Antibody edits against a beta-hydroxyacyl-ACP dehydratase

An aspartate near the end of a helix stands out at this site, offering a negative charge among small and nonpolar neighbors. The target is a beta-hydroxyacyl-ACP dehydratase from unclassified Nitrosomonadales, possibly one domain of it, and the binder is an antibody Fv. All structures and binding outcomes here were computed, not measured.

Target: MTELKFQFPANHPCAAGHFPGNPIIPGALLLDHALACIAADLSIHNAVWHVKSAKFPQPARPGDEIFAKYTFSPGGEIRFECAVSGNKVLSGIARNQPATGAGLKL

Starting design: VH: QVQLVQSGAEVKKPGASVKLSCKASGYNFTDYLIHWVRQAPGQSLEWLGWIMFFYNATQYSQKFQDRVTITRDTSARTSYMELSSLRSGDTAVYFCARPSGLGNIKGLGYWGKGTLVTVSS VL: DIQMTQSPDSLAVSLGERATINCKSSQSVFFSYKQKNFLAWYQQKPGQPPKVLIYWASTRASGVPDRFSASGSGTDFTLTISSLQAADVAVYYCHQQYLGRGTFGQGTKVEIK

This is the structural model for those sequences.
């Protein structure tokens, strides 16, 4: 299982615009960032993902250190989790679609 | 016109820390990783880590992960590398480098001139 | 981390002759999903940063003369200079970037015999 970390700045625009007084990272944005960081670690540029599932057990907030763990299968599937201080904030299953010219097949 | 401009030479004592800078210009710097690589005199290249500006994501060499911290300042278009608990074996030229293309898979096509760090008593 | 071992450590070759450098990785750098070996070759001259010559084990980078060629897959890789020129005197490094954590070989110094 491979681990990496990423972080939204404490003053990230999502904190100022959507949740004043109790800022959280929107789930879709958290998922996008997690998959982009995993793609970079796998050296897959311009990754296209089919998300089979995503769960957000607890919120992540701007400024949190977010630790992503993942496993990658020969078929292009990843199983991943993100945690903040040991508390799960994201878990999911996604499949990378090869750049075949077929585009975004879901 | 891709340029990586690095900070000047540093002389440090053992046990201190050093923070080096690498300013990017001539491209959309949030689209690319910045790698940090060092070379001790007469020795091979050692990869230290990379940073992805857009997501503030980092990956480190196992050898250096307890002592190296790579950061960035997006408004200054600058990456920083800090190495702590310096020892004489850390005397080296420290380079920043950018991949030739997006992702990590086309080699490091653009390099700074390097910054010499000398660690001596 | 993946260990990269080059051979020889140094090589003396007459002008116009073939130079061959080998690189071996401690584990495969072939990424079957992308069908690519994540292996690059660099040239470094004194006082200069490295310059990429080859990526994906065998693809020449832009502007690199075709006397430079490379081959290999999995764990065993070769860089060839088909007709050595004076400008090719340098240290050559292999570098793997499998799963994001890159490592370099120890280098091979190429000299004129």
């Amino acid at each position: 299982m491979t681990e990496l970390k990423f972080q939204f700045p404490a003053n990230h625009p999502c904190a100022a615009g959507h949740f004043p007084g109790n800022p959280i990272i929107p789930g879709a944005l958290l998922l996008d960032h997690a998959l982009a960081c995993i793609a970079a670690d796998l050296s897959i540029h311009n990754a296209v993902w089919h998300v089979k599932s995503a769960k957000f057990p607890q919120p992540a907030r701007p400024g949190d250190e977010i630790f992503a763990k993942y496993t990658f299968s020969p078929g292009g599937e990843i199983r991943f989790e993100c945690a903040v201080s040991g508390n799960k904030v994201l878990s999911g299953i996604a499949r990378n679609q090869p750049a075949t010219g077929a585009g975004l097949k879901l | 016109q891709v340029q990586l401009v690095q900070s000047g030479a540093e002389v440090k004592k053992p046990g201190a820390s050093v923070k080096l800078s690498c300013k990017a210009s001539g491209y959309n710097f949030t689209d690319y990783l910045i790698h940090w690589v060092r070379q001790a005199p007469g020795q091979s290249l050692e990869w230290l880590g990379w940073i992805m500006f857009f997501y503030n994501a980092t990956q480190y060499s196992q050898k250096f992960q307890d002592r190296v911290t790579i950061t960035r300042d997006t408004s200054a278009r600058t990456s920083y590398m800090e190495l702590s608990s310096l020892r004489s074996g850390d005397t080296a030229v420290y380079f920043c480098a950018r991949p030739s293309g997006l992702g990590n898979i086309k080699g490091l096509g653009y390099w700074g001139k390097g910054t010499l760090v000398t660690v001596s008593s | 981390d993946i260990q990269m071992t080059q051979s020889p450590d140094s090589l003396a070759v007459s002008l116009g002759e073939r130079a061959t450098i080998n690189c071996k990785s401690s584990q495969s750098v072939f990424f079957s999903y992308k069908q690519k070996n994540f292996l690059a070759w660099y040239q470094q001259k004194p006082g200069q940063p490295p310059k990429v010559l080859i990526y994906w084990a065998s693809t020449r980078a832009s502007g690199v003369p075709d006397r430079f060629s490379a081959s290999g897959s999995g764990t065993d890789f070769t860089l060839t200079i088909s007709s050595l020129q004076a400008a090719d005197v340098a240290v050559y490094y292999c570098h793997q970037q499998y799963l994001g954590r890159g490592t370099f070989g120890q280098g091979t110094k190429v000299e004129i015999k």

Numbering is sequential along each chain, not Kabat. Binder residues carry VH or VL, and all others are the target's. Initially, VH CDR2 covered the helix from His33 to Asp41 and the strand around Lys5, while VL CDR1 lay against Ile44, Phe72 and Asn96. Each trial edited the current lead and was compared with it.

Trial 1. VH Y55I replaced a ring lying against His33, Ala36 and Cys37, and VH I105V shortened a side chain resting on Ser43. The predicted effect was negative, and the start remained the lead. No reliable complex emerged, so new contacts were unknown. Branched isoleucine may cover the helix less well than a flat ring.

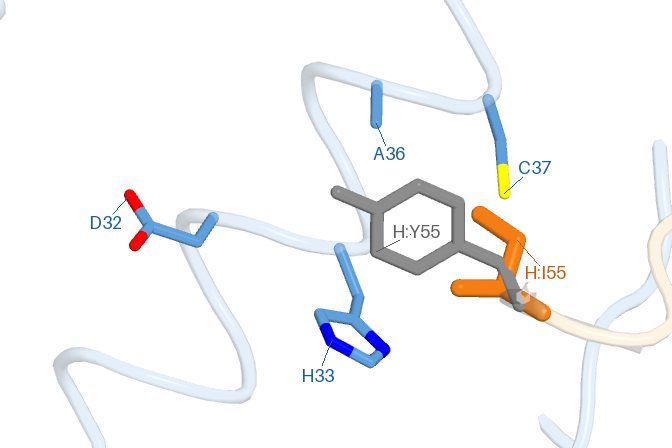
VH Y55I near His33, Ala36 and Cys37, with the old side chain gray, the new one orange and target residues blue. The close-ups each come from a single predicted structure, whose polar contacts are dashed; the description keeps to bonds found in a majority of the models.

Trial 2. VH F54R changed a residue without lasting target contact. VL Y33Q replaced a tyrosine that touched Phe72, Gly76, Asn96 and Pro98 and hydrogen-bonded to Asn96. The predicted effect was strongly positive, and both edits were kept. VH Arg54 also stayed clear of the target, and VL Gln33 touched only Gly76. VL Gln97 gained a backbone hydrogen bond to Ser43, while VH Met52 loosened from Ala40. These contacts hardly explained so large a gain.

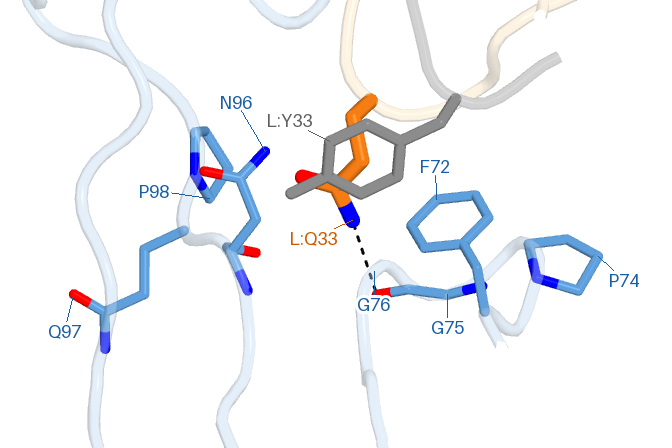
VL Y33Q beside Phe72, Gly76, Asn96 and Pro98.

Trial 3. VH N56I replaced a hydrogen-bond partner of Gln7, and VH L102P altered a residue resting on His45. The pair had a negative predicted effect and was dropped. VH Ile56 touched Gln7 and Pro9 and bonded to the Gln7 backbone, while VH Tyr55 lost its own backbone bond there. VH Pro102 still met His45. Losing the polar amide may have outweighed the added packing, or proline may have strained CDR3.

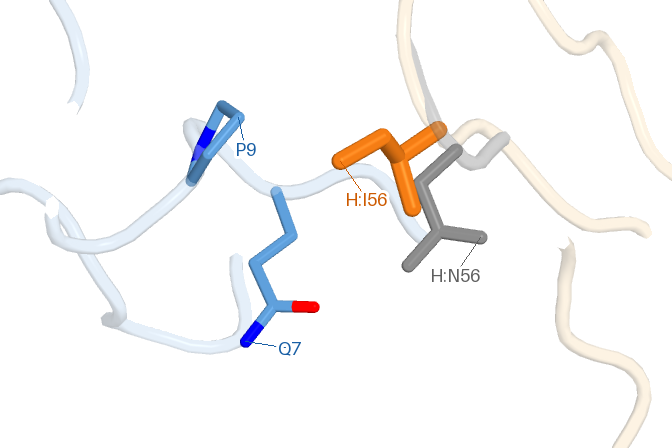
VH N56I beside Gln7 and Pro9.

Trial 4. VL K34S shortened a lysine grazing His45 and Ala99, and VL Q97H changed the residue with the backbone bond to Ser43. The predicted effect was neutral, leaving the current lead in place. VL Ser34 touched Leu106, and VL His97 only brushed Ser43. Either both contacts mattered little or the changes cancelled.

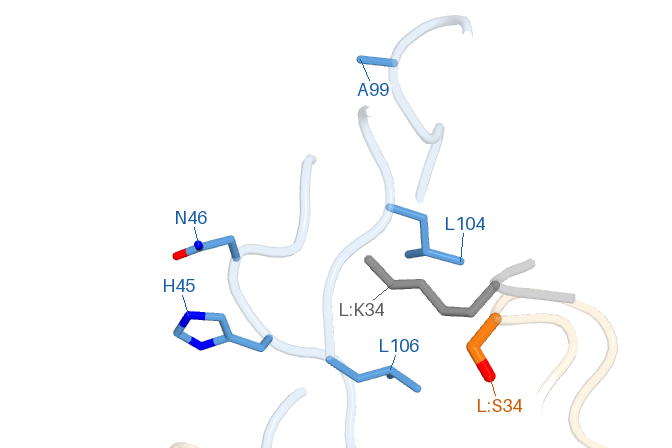
VL K34S near His45, Ala99 and Leu106.

Trial 5. VH Y32N and VL Y98D replaced tyrosines with no persistent target contact, and VH G103F added a ring where glycine skimmed Ser43 and His45. The predicted effect was strongly negative, and nothing was kept. The complex could not be modelled with confidence. The ring may have crowded the loop, or the tyrosines may have supported the antibody's own structure.

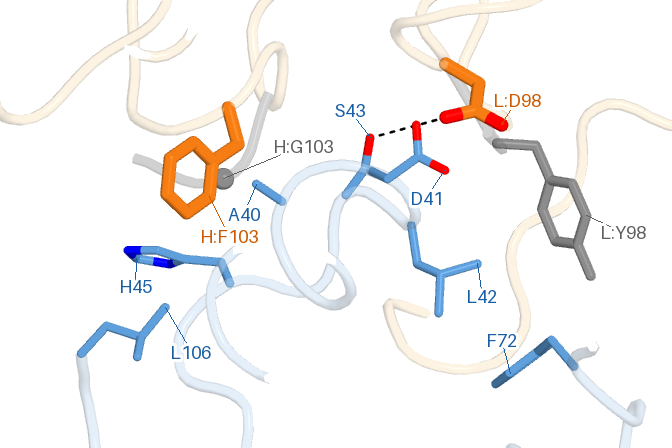
VH G103F and VL Y98D, with Asp41, Ser43, His45 and Phe72.

Trial 6. VH Y32S changed that same noncontacting tyrosine, VH G103D charged the glycine near Ser43 and His45, and VL Q33V replaced the glutamine on Gly76. All were discarded after a strongly negative predicted effect. VL Val33 and VL Leu99 gained packing on Phe72, but VH Asp103 only grazed His45. The VL Gln97 bond to Ser43 and the VH Ile105 contact with His45 disappeared, suggesting a disturbed fit along that loop.

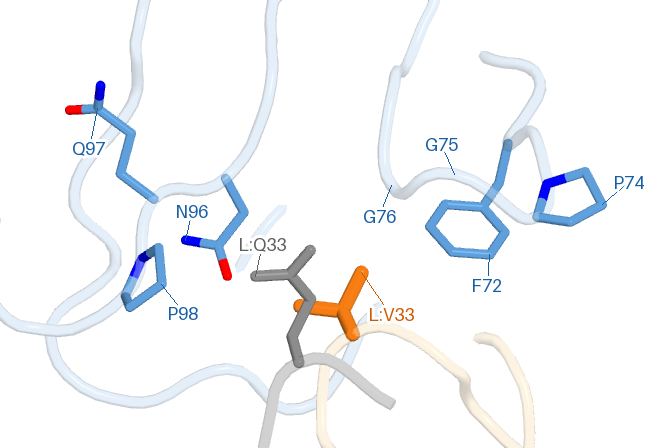
VL Q33V beside Phe72, Gly76 and Asn96.

Trial 7. VH Y55F removed the hydroxyl from the ring on the helix. VL S32N replaced a serine bonded to the Pro74 backbone, and VL G100N a glycine sharing a backbone bond with Asp41. The predicted effect was neutral, so the lead stood. VH Phe55 kept all the tyrosine's contacts, suggesting a dispensable hydroxyl. VL Asn100 added hydrogen bonds to Ala40 and Ser43, perhaps offset by VL Asn32 losing the Pro74 bond.

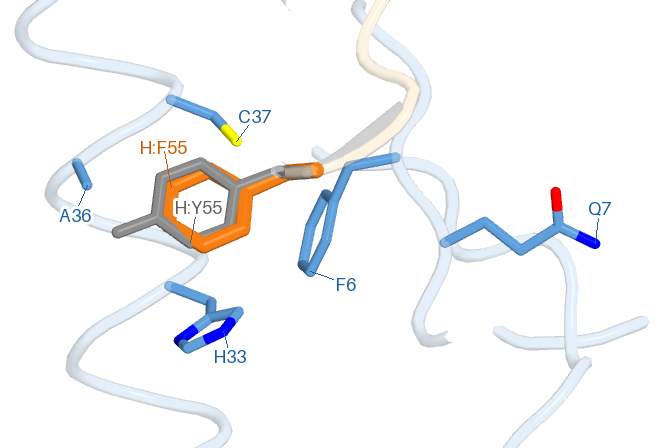
VH Y55F against His33, Ala36 and Cys37.

Trial 8. VH N56R replaced the partner of Gln7, VL S32F the partner of Pro74, and VL R101H an arginine brushing Thr2, Glu3 and Asp41. This set was rejected, its predicted effect strongly negative. No dependable binding arrangement was found. Two small hydrogen-bonding residues had become bulky, which plausibly spoiled the fit.

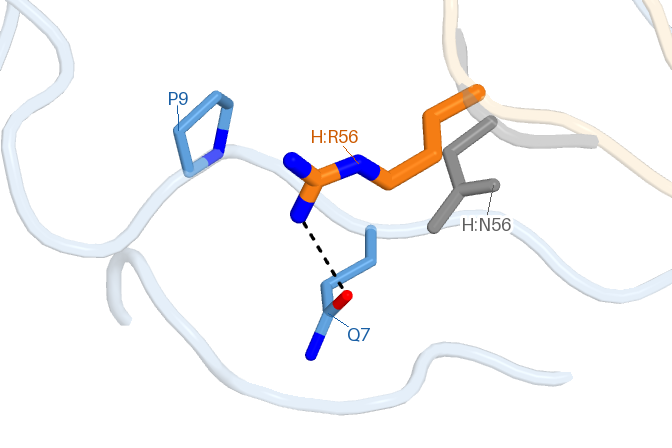
VH N56R near Gln7 and Pro9.

Trial 9. VH Y55R exchanged the ring on His33, Ala36 and Cys37 for a flexible cation, and VH G103A added a methyl near Ser43 and His45. The predicted effect was negative, and neither was retained. VH Arg55 still lay on the helix and formed a salt bridge with Asp32, but lost the backbone bond to Gln7. VH Ala103 touched His45. The salt bridge apparently could not repay the loss of the ring, the glycine's flexibility, or both.

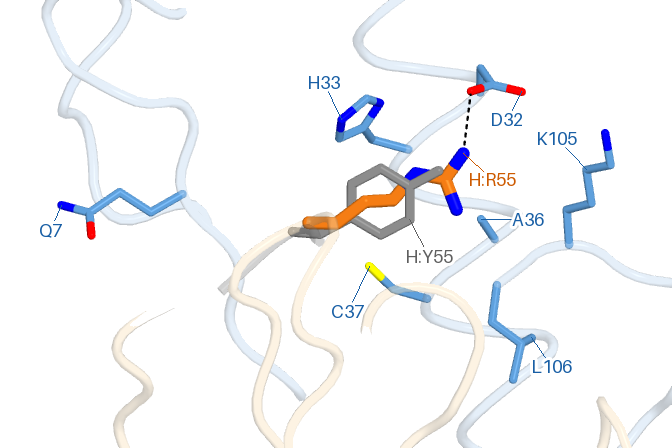
VH Y55R with Gln7, Asp32, His33 and Cys37.

Trial 10. VH M52L changed a methionine skimming Ala36, Cys37 and Ala40. VL Q33F put a ring in place of the glutamine on Gly76, and VL Q97N shortened the partner of Ser43. A strongly negative predicted effect left the lead unchanged. Without a trustworthy model of the complex, the cause stayed unclear, though the result fit a preference for glutamine over aromatics at VL 33.

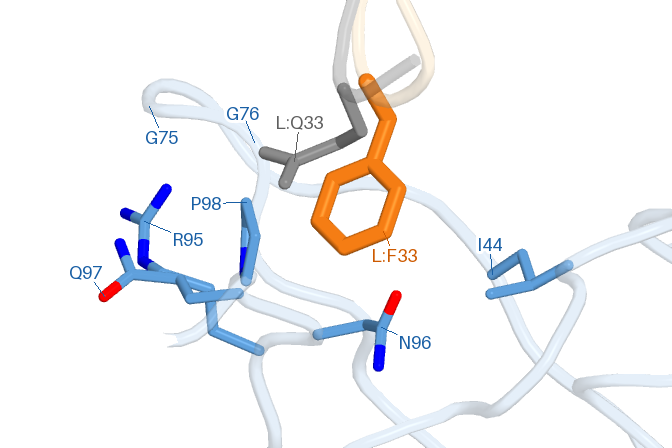
VL Q33F near Ile44, Gly76 and Asn96.

Trial 11. VH Q59K replaced a glutamine hydrogen-bonded to Asp41 and the Glu3 backbone. VH S100K changed a noncontacting serine, and VH L102E the leucine on His45. The predicted effect was positive, and all three entered the lead. VH Lys59 touched Leu4 and formed a salt bridge with Asp41, which also gained a hydrogen bond from VH Trp50. Neither VH Lys100 nor VH Glu102 held a contact, and the VL Gln97 bond to Ser43 vanished. Better pairing of the Asp41 carboxylate was the likeliest reason.

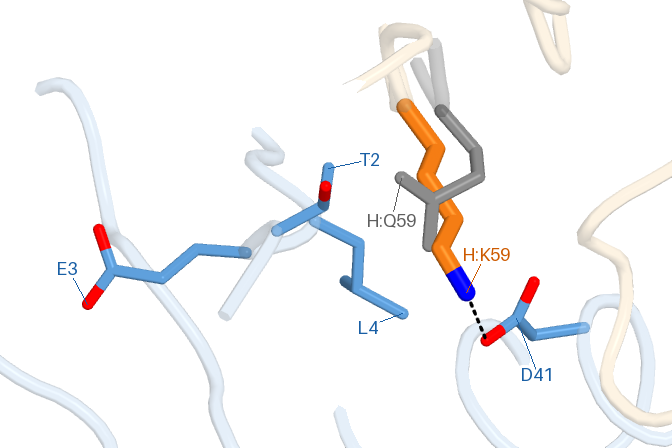
VH Q59K with Glu3, Leu4 and Asp41.

Trial 12. VH I105A trimmed the side chain on Ser43, and VL K34L replaced a lysine grazing Ser43, Ile44 and His45. Both were carried forward on a positive predicted effect. VH Ala105 now scarcely reached Ser43, and VL Leu34 had no stable contact. No added contact explained the gain, though less bulk or charge beside this loop may have helped.

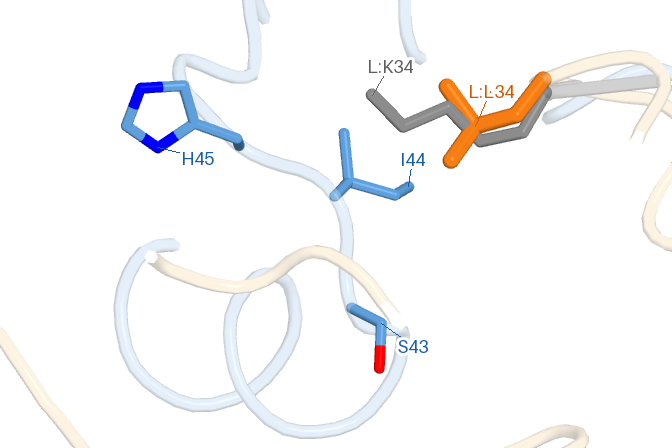
VL K34L near Ser43, Ile44 and His45.

Trial 13. VH M52F changed the methionine now resting on Ala40, VL S32D the serine bonded to Pro74, and VL F38L a ring brushing Leu42 and Ser43. Together they had a positive predicted effect and became the current lead. VH Phe52 stayed on Ala40, while VL Asp32 touched Pro74 and bonded to the Gly75 backbone. VL Leu38 lost contact, but VL Phe31 reached Leu42 and VL Gln33 reached Ile44. VL CDR1 seemed to have settled more closely.

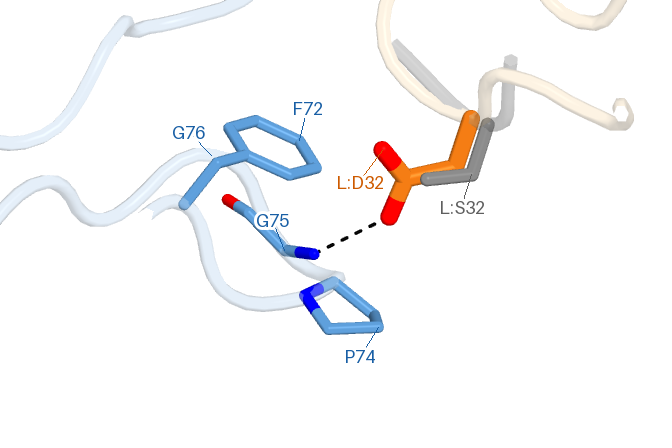
VL S32D beside Pro74 and Gly75.

Trial 14. VH A57W enlarged an alanine against Phe6, VH G101R changed a noncontacting glycine, and VL F31G removed the ring on Leu42, Ile44 and Phe72. The predicted effect was strongly negative, so the lead held. No credible complex was obtained. Tryptophan probably overfilled one tight spot while glycine left a nonpolar patch uncovered.

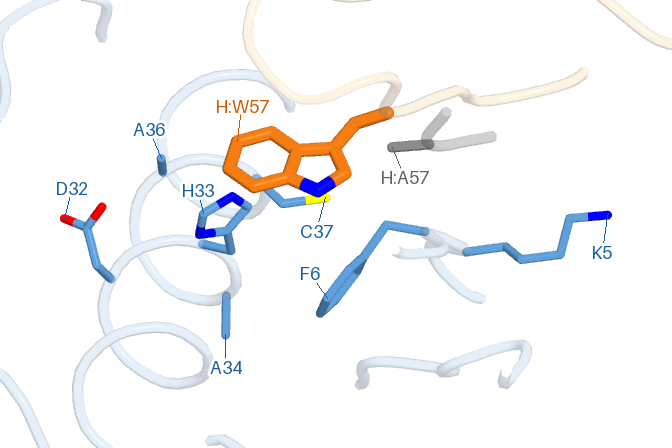
VH A57W near Phe6, His33 and Cys37.

Trial 15. VH G103D changed the glycine skimming Ser43, and VL F31D replaced the ring on Leu42, Ile44 and Phe72 with a carboxylate. Both were dropped, as the predicted effect was strongly negative. The antibody shifted, with VH Asp103 grazing His45 and VL Asp31 holding no contact. VL Asp32 left Pro74 and Gly75, and VL Gln33 left Ile44. This suggested that the ring had anchored its whole loop, though the VH edit may have contributed.

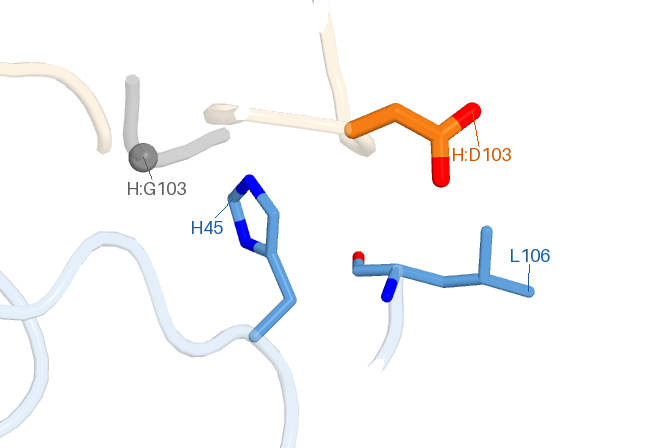
VH G103D near His45 and Leu106, with the old binder overlaid on the new pose.

The best design came from trial 13 and combined the edits of trials 2, 11, 12 and 13. Its interface was modelled with confidence, and its predicted binding was far better than the start's.

Final design: VH: QVQLVQSGAEVKKPGASVKLSCKASGYNFTDYLIHWVRQAPGQSLEWLGWIFFRYNATKYSQKFQDRVTITRDTSARTSYMELSSLRSGDTAVYFCARPKGEGNAKGLGYWGKGTLVTVSS VL: DIQMTQSPDSLAVSLGERATINCKSSQSVFFDQLQKNLLAWYQQKPGQPPKVLIYWASTRASGVPDRFSASGSGTDFTLTISSLQAADVAVYYCHQQYLGRGTFGQGTKVEIK

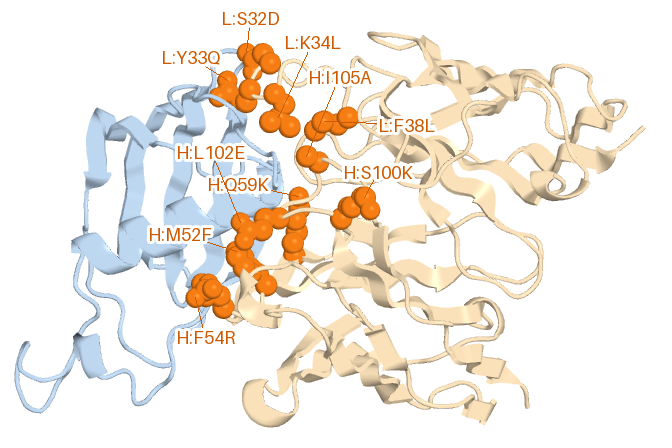
The final complex, with the target pale blue, the binder pale orange and side chains differing from the start as orange spheres.

Because edits always came in groups, the preferences at single positions remain inferences. At Asp41, the predictions favored a salt bridge from VH Lys59, a hydrogen bond from VH Trp50 and a backbone bond from VL Gly100. They favored aromatic rings at VH 55 on the helix and at VL 31 on Leu42, Ile44 and Phe72. Along the strand, small VH Ala57 suited Phe6, VH Thr58 paired with the Lys5 backbone, and polar VH Asn56 bonded to Gln7. On the other flank, they favored VL Asp32 at the Gly75 backbone and VL Gln33, which finally bonded to Asn96.

The changes to avoid, by these predictions, were removing either ring, adding bulk at VH 56, VH 57 or VL 32, and replacing VH Gly103, which fared worse in every set tried. Extra contacts around Ser43 and His45 brought no evident predicted benefit.